Q: The target is a PPC domain-containing protein from the Bacillus cereus group: MRGSLLGDDSLDVYKFTVAEPRNLHIAVQNENKIGMTWVLHHESDLQQYVAYGKEQGDSIIESYQAKPGTYYLYVYKYTNQNGTYQLSIN

The starting nanobody is: EVQLVESGGGLVQPGGSLTLSCAASGFTASTYWMAWYRQAPGKKRELVAYIFLDGYTNYMKSVKGRFTISRDNAKNSVYLQMNSLRAEDTAVYYCAAARFYDRREYWGQGTLVTVSS

Predicted structure:
């Protein structure tokens, strides 16, 4: 899945559902080496993230043991640079 | 009612050290992504370092190994330890907080760091 963070669009939001407990592997490939990260929220507490991406080269990656429910993934740039990324949620 | 208040800026010689502090009020800082930015005269504001809830940190390349971001949840505060300061580190340093679910960013007023002989 490809996304972009351009100009005033500093945040992309993705919504998905987990039906059964499982390990999620979330990876964002930073195609233009911009300042970016991601956080994951479960529907039960939208004020506190349950996981966040850690940089490994141009990849921003983490695995998370997910309980069932609806999740919100926020992909965010923290610099004024523009860029594209590839998102995978396994 | 949210406030971020920076302190600890000042004049320092090259090779010296400073500790910047950022006190948060009106929110629980440990639930926010927290960062330090800086802006030198005539330049765009740039990220210096950030910290997540569990202590994961990241730094811009030019400060890695010299600067350390940290937080003290009991004091609702974030710090920037700056060592081996160089003239190019001269800037106004800003503390920032982000809350992703409602797209809020909060900024402090800035504290000036001048590195000069």
């Amino acid at each position: 899945m490809r996304g972009s963070l351009l100009g005033d669009d500093s945040l992309d939001v993705y919504k998905f559902t987990v039906a059964e407990p499982r390990n999620l592997h979330i990876a964002v490939q930073n195609e233009n080496k911009i300042g970016m990260t991601w956080v994951l929220h479960h529907e039960s507490d939208l004020q506190q993230y349950v996981a966040y991406g850690k940089e490994q080269g141009d990849s921003i990656i983490e695995s998370y043991q997910a309980k069932p429910g609806t999740y919100y993934l926020y992909v965010y740039k923290y610099t004024n640079q523009n860029g594209t990324y590839q998102l995978s949620i396994n | 009612e949210v406030q971020l208040v920076e302190s600890g800026g000042g004049l320092v010689q090259p090779g010296g050290s400073l500790t910047l502090s950022c006190a948060a009020s009106g929110f629980t800082a440990s639930t926010y992504w927290m960062a330090w930015y800086r802006q030198a005269p005539g330049k765009k504001r740039e990220l210096v370092a950030y910290i997540f809830l569990d202590g994961y940190t990241n730094y811009m390349k030019s400060v890695k190994g010299r600067f350390t971001i940290s937080r003290d949840n009991a004091k609702n505060s974030v710090y920037l330890q700056m060592n081996s300061l160089r003239a190019e580190d001269t800037a106004v340093y800003y503390c920032a907080a982000a809350r992703f679910y409602d797209r809020r960013e909060y900024w402090g007023q800035g504290t000036l760091v001048t590195v000069s002989s």

Every structure and outcome here is predicted, and none is measured.

With residues numbered sequentially along each chain, are the binder substitutions p.Trp33Met, p.Phe52Trp and p.Phe100Met together likely to reinforce the interaction?

A: No, they likely undermine it. Originally, binder Trp33 meets target Tyr78, while binder Phe52 and Phe100 cover target Val39 and nearby tyrosines. The candidate cannot be placed reliably, and no single substitution can be blamed.

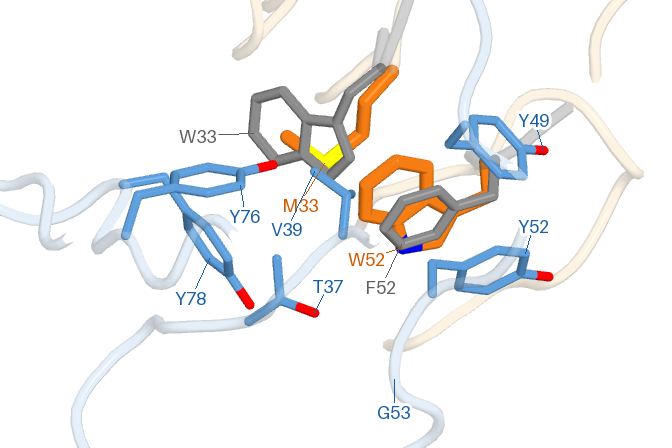
Substitutions p.Phe52Trp and p.Trp33Met near target Val39, Tyr49 and Tyr78, with old side chains gray, new ones orange and target residues blue. Only one of the repeated predictions is pictured each time, with dashes for its possible hydrogen bonds; only those that persist from model to model count as bonds in the text.

Q: Does p.Tyr56Asp outperform the working design at binding?

A: No, it is predicted to underperform. In CDR2, Tyr56 lies against target Tyr52 and Lys54 and hydrogen-bonds to the target's Glu55 backbone. Aspartate probably lacks that reach, though its placement is uncertain.

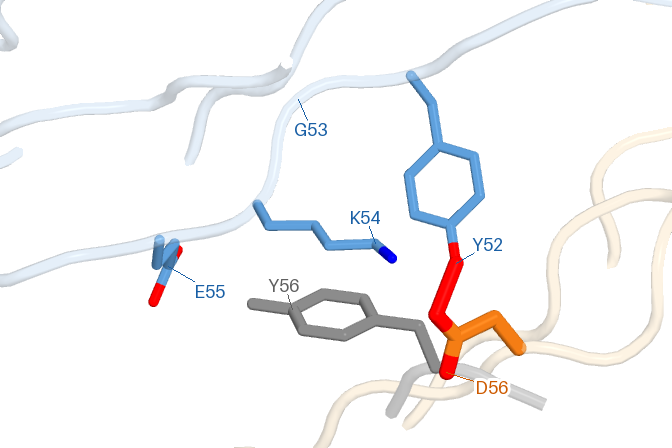
Substitution p.Tyr56Asp beside target Tyr52, Lys54 and Glu55.

Q: How should p.Arg103Ile rank against the working design?

A: Below it in predicted binding. Arg103 in CDR3 rests on target Leu11, which a shorter, branched side chain may struggle to reach. No dependable pose confirms this.

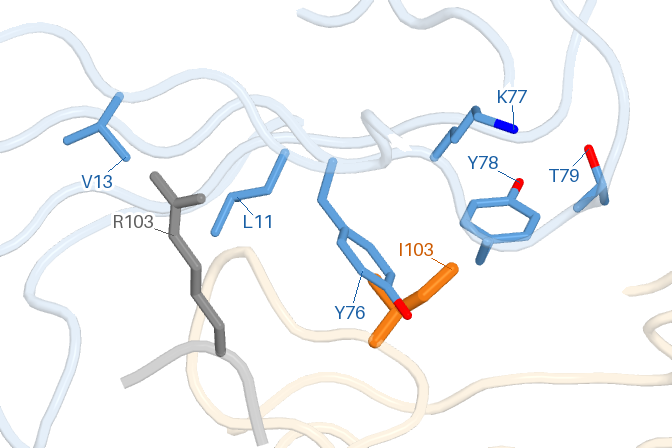
Substitution p.Arg103Ile, overlaid on the earlier pose, near target Leu11 and Val13.

Q: What does p.Leu53Ser do to complex formation?

A: It is predicted to favour it greatly, and this becomes the working design. Both residues at this CDR2 position touch target Tyr49 and hydrogen-bond to it through their backbone. Serine's small, polar side chain adds another hydrogen bond to that tyrosine, plausibly explaining the gain.

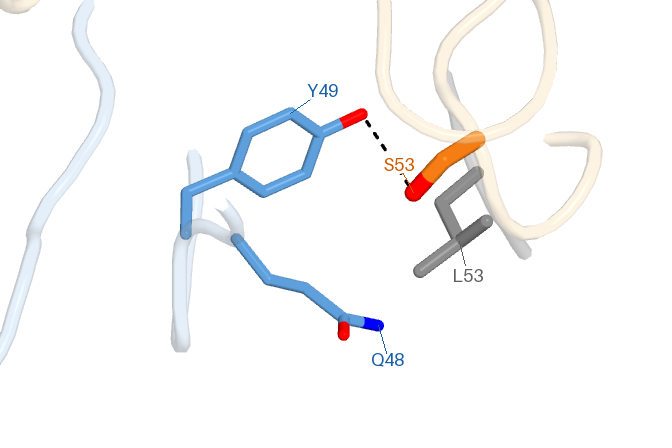
Substitution p.Leu53Ser beside target Gln48 and Tyr49.

Q: Which binds more tightly, the working design or a candidate with p.Tyr50Phe, p.Asn58Phe and p.Phe100Leu?

A: The working design, by a wide predicted margin. Binder Tyr50 and Asn58 hydrogen-bond to target Glu55, which phenylalanine side chains cannot do. Binder Phe100 also gives up the ring that covers target Leu11, Val39, Tyr74 and Tyr76. Any of these could matter, and the new pose is uncertain.

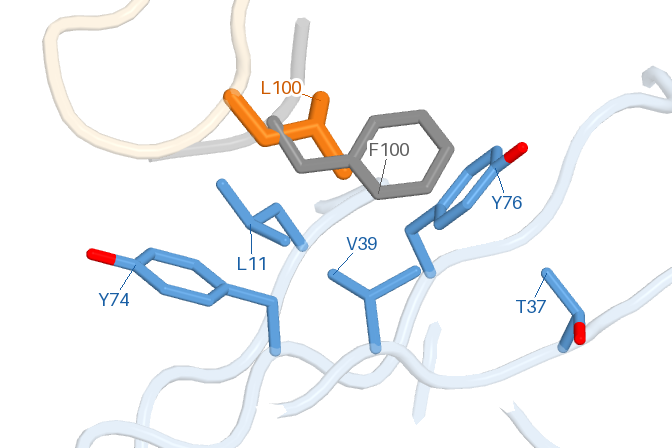
Substitution p.Phe100Leu among target Leu11, Val39, Tyr74 and Tyr76.

Q: What is the binding consequence of p.Tyr101Leu?

A: Sharply reduced binding is predicted. Tyr101 in CDR3 spans target Leu46, Gln47 and Tyr74, whereas the smaller leucine reaches only Leu46. Binder Tyr50 also loses its hydrogen bond to target Glu55, and a new one from binder Glu105 to target Tyr76 apparently cannot compensate.

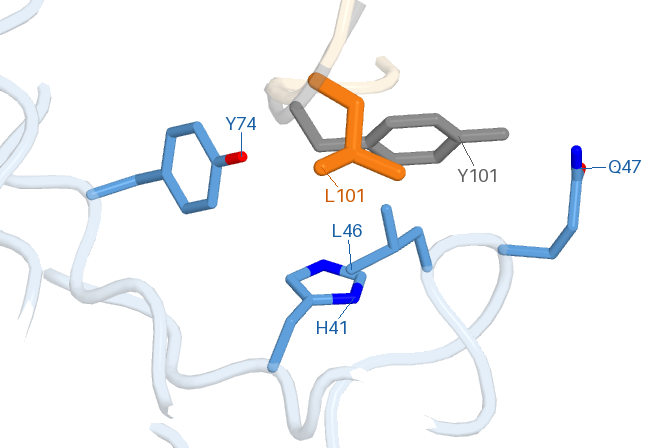
Substitution p.Tyr101Leu near target Leu46, Gln47 and Tyr74.

Q: Is p.Tyr101Ile likely to reinforce the interaction?

A: No, it likely undermines it. Isoleucine retains target Leu46 and Tyr74 but loses Gln47, suggesting that it only partly replaces the ring's surface.

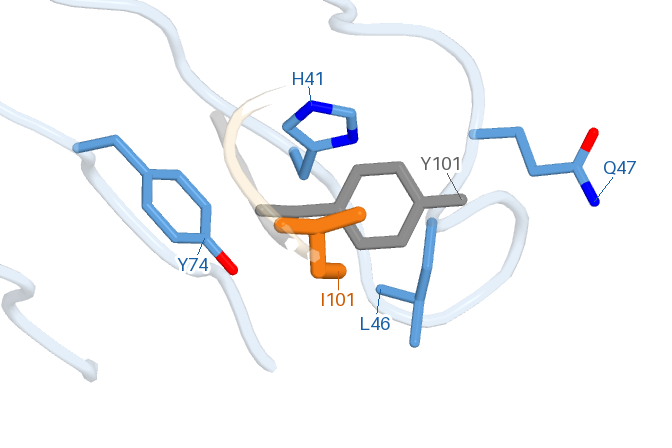
Substitution p.Tyr101Ile near target His41, Leu46, Gln47 and Tyr74.

Q: Does combining p.Phe52Tyr, p.Asn58Tyr and p.Tyr101Val outperform the working design?

A: No, they are expected to perform alike, so the working design stays. Binder Tyr52 gains a hydrogen bond to target Thr37, while binder Tyr58 touches target Glu55 without asparagine's hydrogen bond. Binder Val101 exchanges target Gln47 for His41. Gains and losses may cancel.

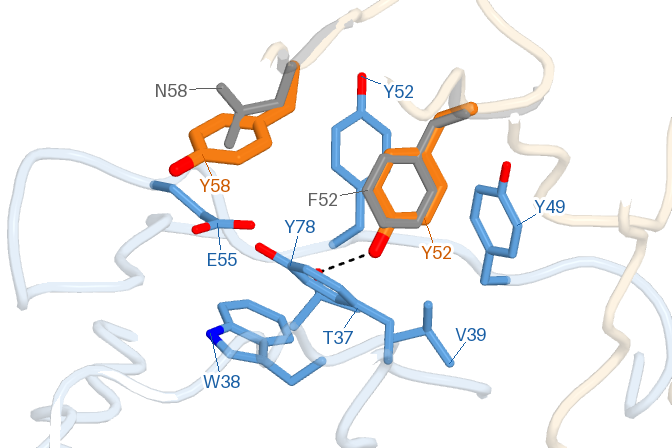
Substitutions p.Phe52Tyr and p.Asn58Tyr near target Thr37, Val39 and Glu55.

Q: Where does a candidate with p.Phe52Leu, p.Phe100Pro and p.Tyr101Leu rank?

A: Far below the working design in predicted binding. It removes rings that cover target Val39, Leu46 and several tyrosines, and proline may distort CDR3. Without a trustworthy pose, the cause stays open.

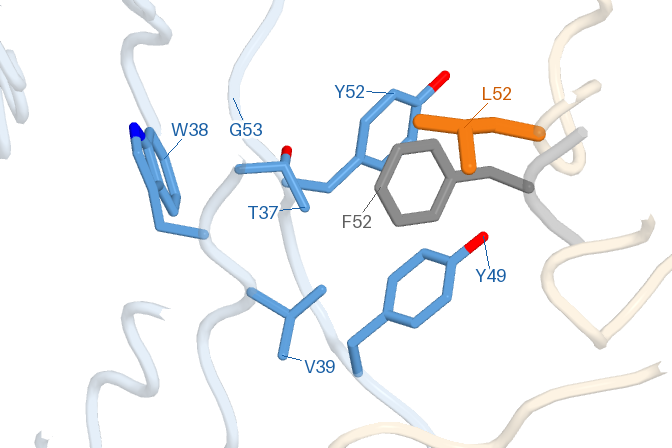
Substitution p.Phe52Leu among target Thr37, Val39, Tyr49 and Tyr52.

Q: How does p.Asp54Leu affect complex formation?

A: It is predicted to disfavour it strongly. Asp54 in CDR2 touches target Tyr52 and hydrogen-bonds to it. Leucine's side chain cannot accept that bond, a plausible cause, although the candidate's pose is unresolved.

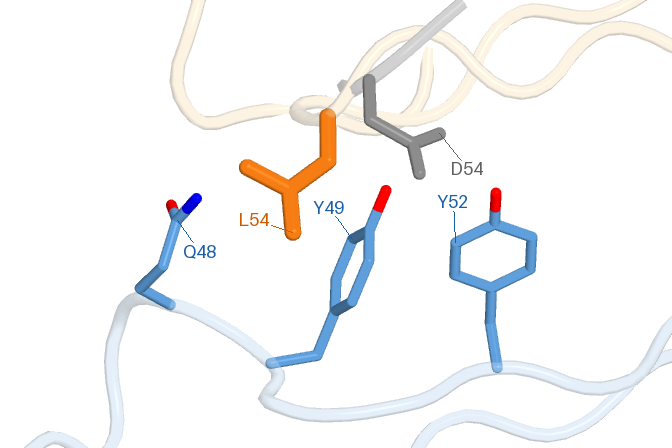
Substitution p.Asp54Leu beside target Gln48, Tyr49 and Tyr52.

Q: Which binds more tightly, p.Ala98Tyr or the working design?

A: The candidate is predicted to, and it is carried forward. Ala98 in CDR3 only grazes target Tyr76, whereas tyrosine settles against it. The added aromatic contact seems to outweigh binder Tyr101 losing touch with target Tyr74.

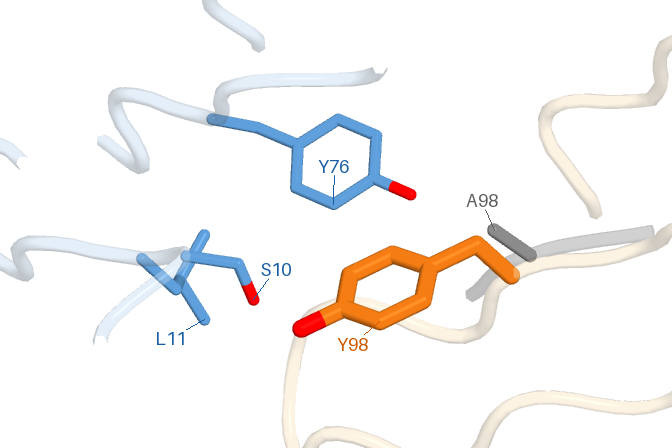
Substitution p.Ala98Tyr near target Ser10, Leu11 and Tyr76.

Q: What does p.Phe52Asp mean for binding?

A: Greatly reduced binding is expected. Phe52 in CDR2 nestles among target Thr37, Val39, Tyr49 and Tyr52. Burying a charge in this largely hydrophobic patch is probably costly, though no reliable pose emerges.

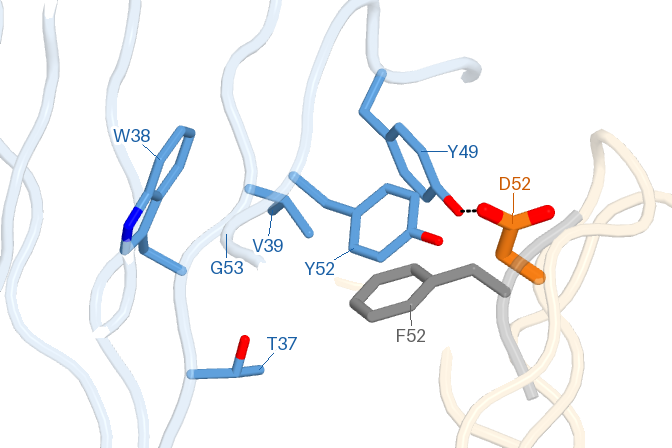
Substitution p.Phe52Asp among target Thr37, Val39, Tyr49 and Tyr52.

Q: Are p.Tyr56Arg, p.Tyr101Asn and p.Arg103Asn together likely to reinforce the interaction?

A: No, they likely undermine it severely. In the working design, Tyr56 meets target Lys54, where arginine could be repelled. Short asparagines might miss target Leu46 and Leu11, which binder Tyr101 and Arg103 respectively reach. The pose is uncertain and the effects cannot be separated.

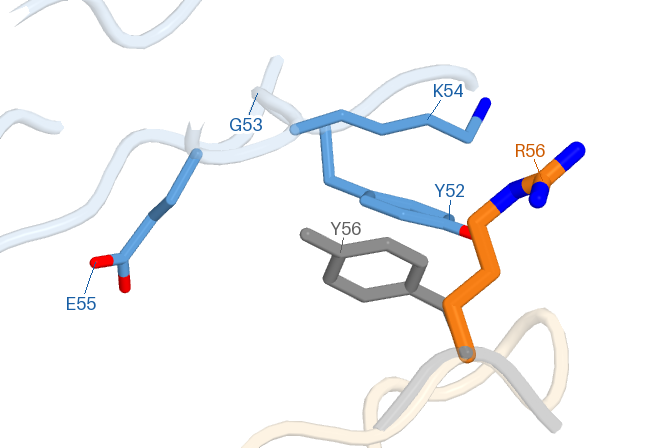
Substitution p.Tyr56Arg, overlaid on the earlier pose, near target Tyr52, Lys54 and Glu55.

Q: With binder Tyr98 now present, does p.Tyr101Leu outperform the working design?

A: No, it is predicted to underperform. Leucine keeps target Leu46 but again loses Gln47. An added contact between binder Phe100 and target Leu11 seems insufficient to make up for it.

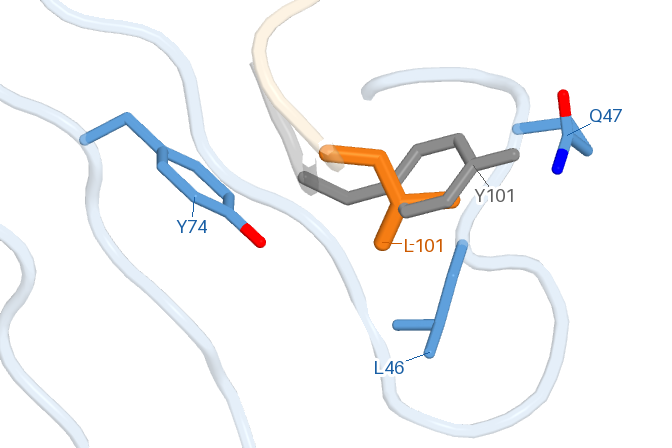
Substitution p.Tyr101Leu beside target Leu46, Gln47 and Tyr74.

Q: How does a candidate with p.Tyr32Asn, p.Trp33Phe and p.Phe52Tyr rank?

A: Above the working design in predicted binding, so all three are kept. In CDR1, position 32 only brushes target Tyr49 before and after, while Phe33 keeps target Tyr76 and Tyr78 and adds Thr37. Binder Tyr52 preserves most of the ring packing and hydrogen-bonds to that threonine.

Elsewhere, binder Ser30 gains a backbone hydrogen bond to target Tyr49, and binder Thr31 and Phe100 pick up target Gln48 and Leu11, respectively. No one substitution can take the credit.

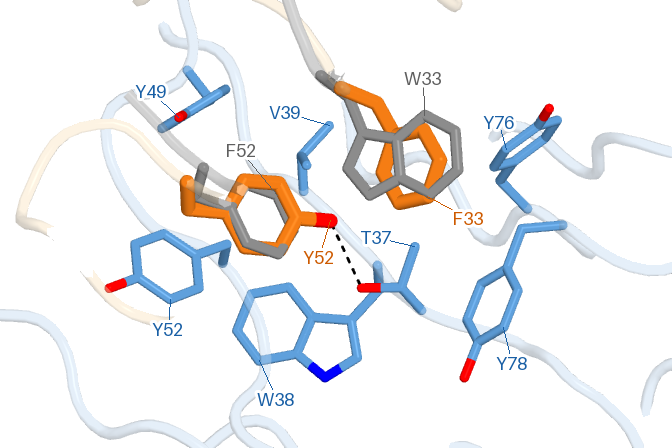
Substitutions p.Phe52Tyr and p.Trp33Phe near target Thr37, Tyr76 and Tyr78.

Q: What does p.Tyr101Ile now do to complex formation?

A: It is predicted to disfavour it greatly. Local contacts do not explain this, since isoleucine keeps target Leu46 and even adds Gln47. The cost may lie elsewhere: binder Ser30 loses its bond to target Tyr49, and binder Phe33 and Tyr98 lose target Thr37 and Leu11, respectively.

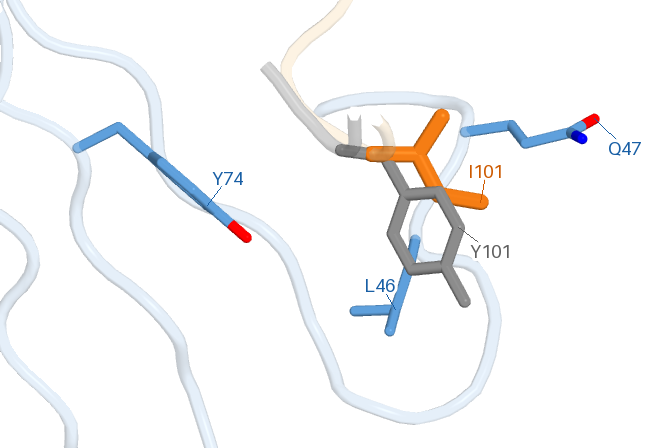
Substitution p.Tyr101Ile beside target Leu46, Gln47 and Tyr74.

Q: Which binds more tightly, p.Tyr56Val or the working design?

A: The working design is predicted to, by far. Valine still touches target Tyr52 but appears too short for target Lys54 and the Glu55 backbone. The binder's Ser30 and Phe33 also lose contacts, although its Tyr50 and Arg103 gain some.

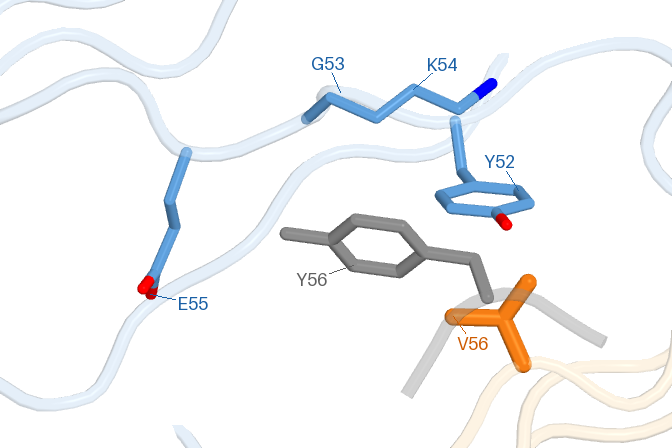
Substitution p.Tyr56Val beside target Tyr52, Lys54 and Glu55.

Q: What is the binding consequence of p.Ser53Leu?

A: Much weaker binding is predicted. Leucine retains the packing and backbone bond with target Tyr49 but loses the side-chain hydrogen bond. This reversal supports the inference that serine's hydroxyl matters.

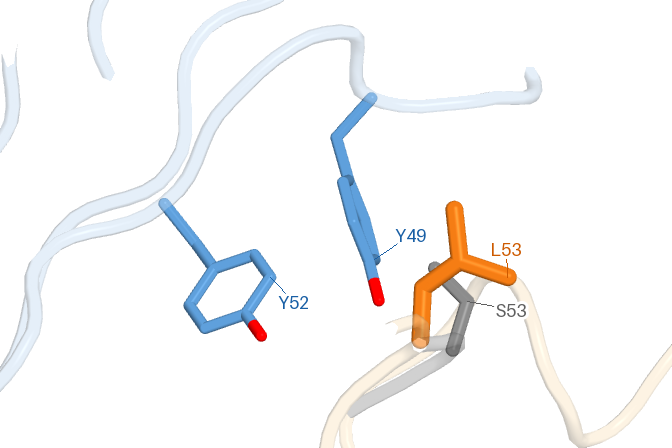
Substitution p.Ser53Leu beside target Tyr49 and Tyr52.

Q: Which design ranks best overall?

A: The one carrying p.Tyr32Asn, p.Trp33Phe, p.Phe52Tyr, p.Leu53Ser and p.Ala98Tyr. It is predicted to bind far better than the start, with a confidently modelled interface.

Its sequence is: EVQLVESGGGLVQPGGSLTLSCAASGFTASTNFMAWYRQAPGKKRELVAYIYSDGYTNYMKSVKGRFTISRDNAKNSVYLQMNSLRAEDTAVYYCAAYRFYDRREYWGQGTLVTVSS

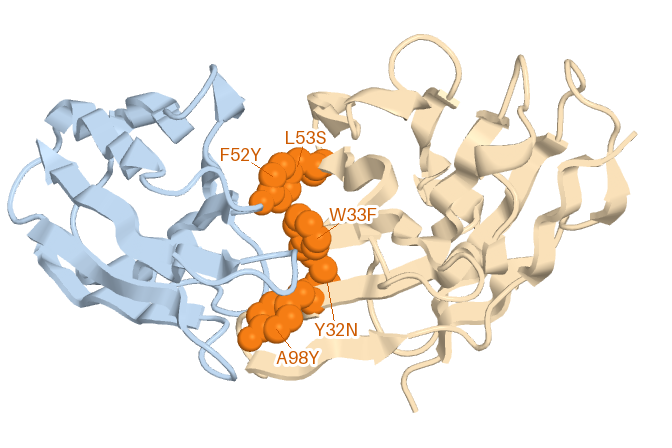
The whole final complex, with the target pale blue, the binder pale orange and side chains that differ from the start as orange spheres.

Q: What does this target want from a binder?

A: The predictions favour aromatic rings against its tyrosine-rich strands, supported by hydrogen bonds. In CDR2, that means serine at 53 for target Tyr49, aspartate at 54 for target Tyr52, and tyrosine at 56 reaching target Lys54 and Glu55. Binder position 52 suits phenylalanine or tyrosine over target Val39.

In CDR3, they favour tyrosine at 98 against target Tyr76, tyrosine at 101 by target Leu46, and arginine at 103 on target Leu11. Binder Phe33, Tyr50 and Phe100 extend the aromatic surface, though those positions change only alongside others. Framework Tyr37 and Leu47 meet target Tyr78 and are never varied.

The predictions argue against aspartate at binder position 52, leucine at 53 or 54, short side chains at 56, leucine or isoleucine at 101, and isoleucine at 103.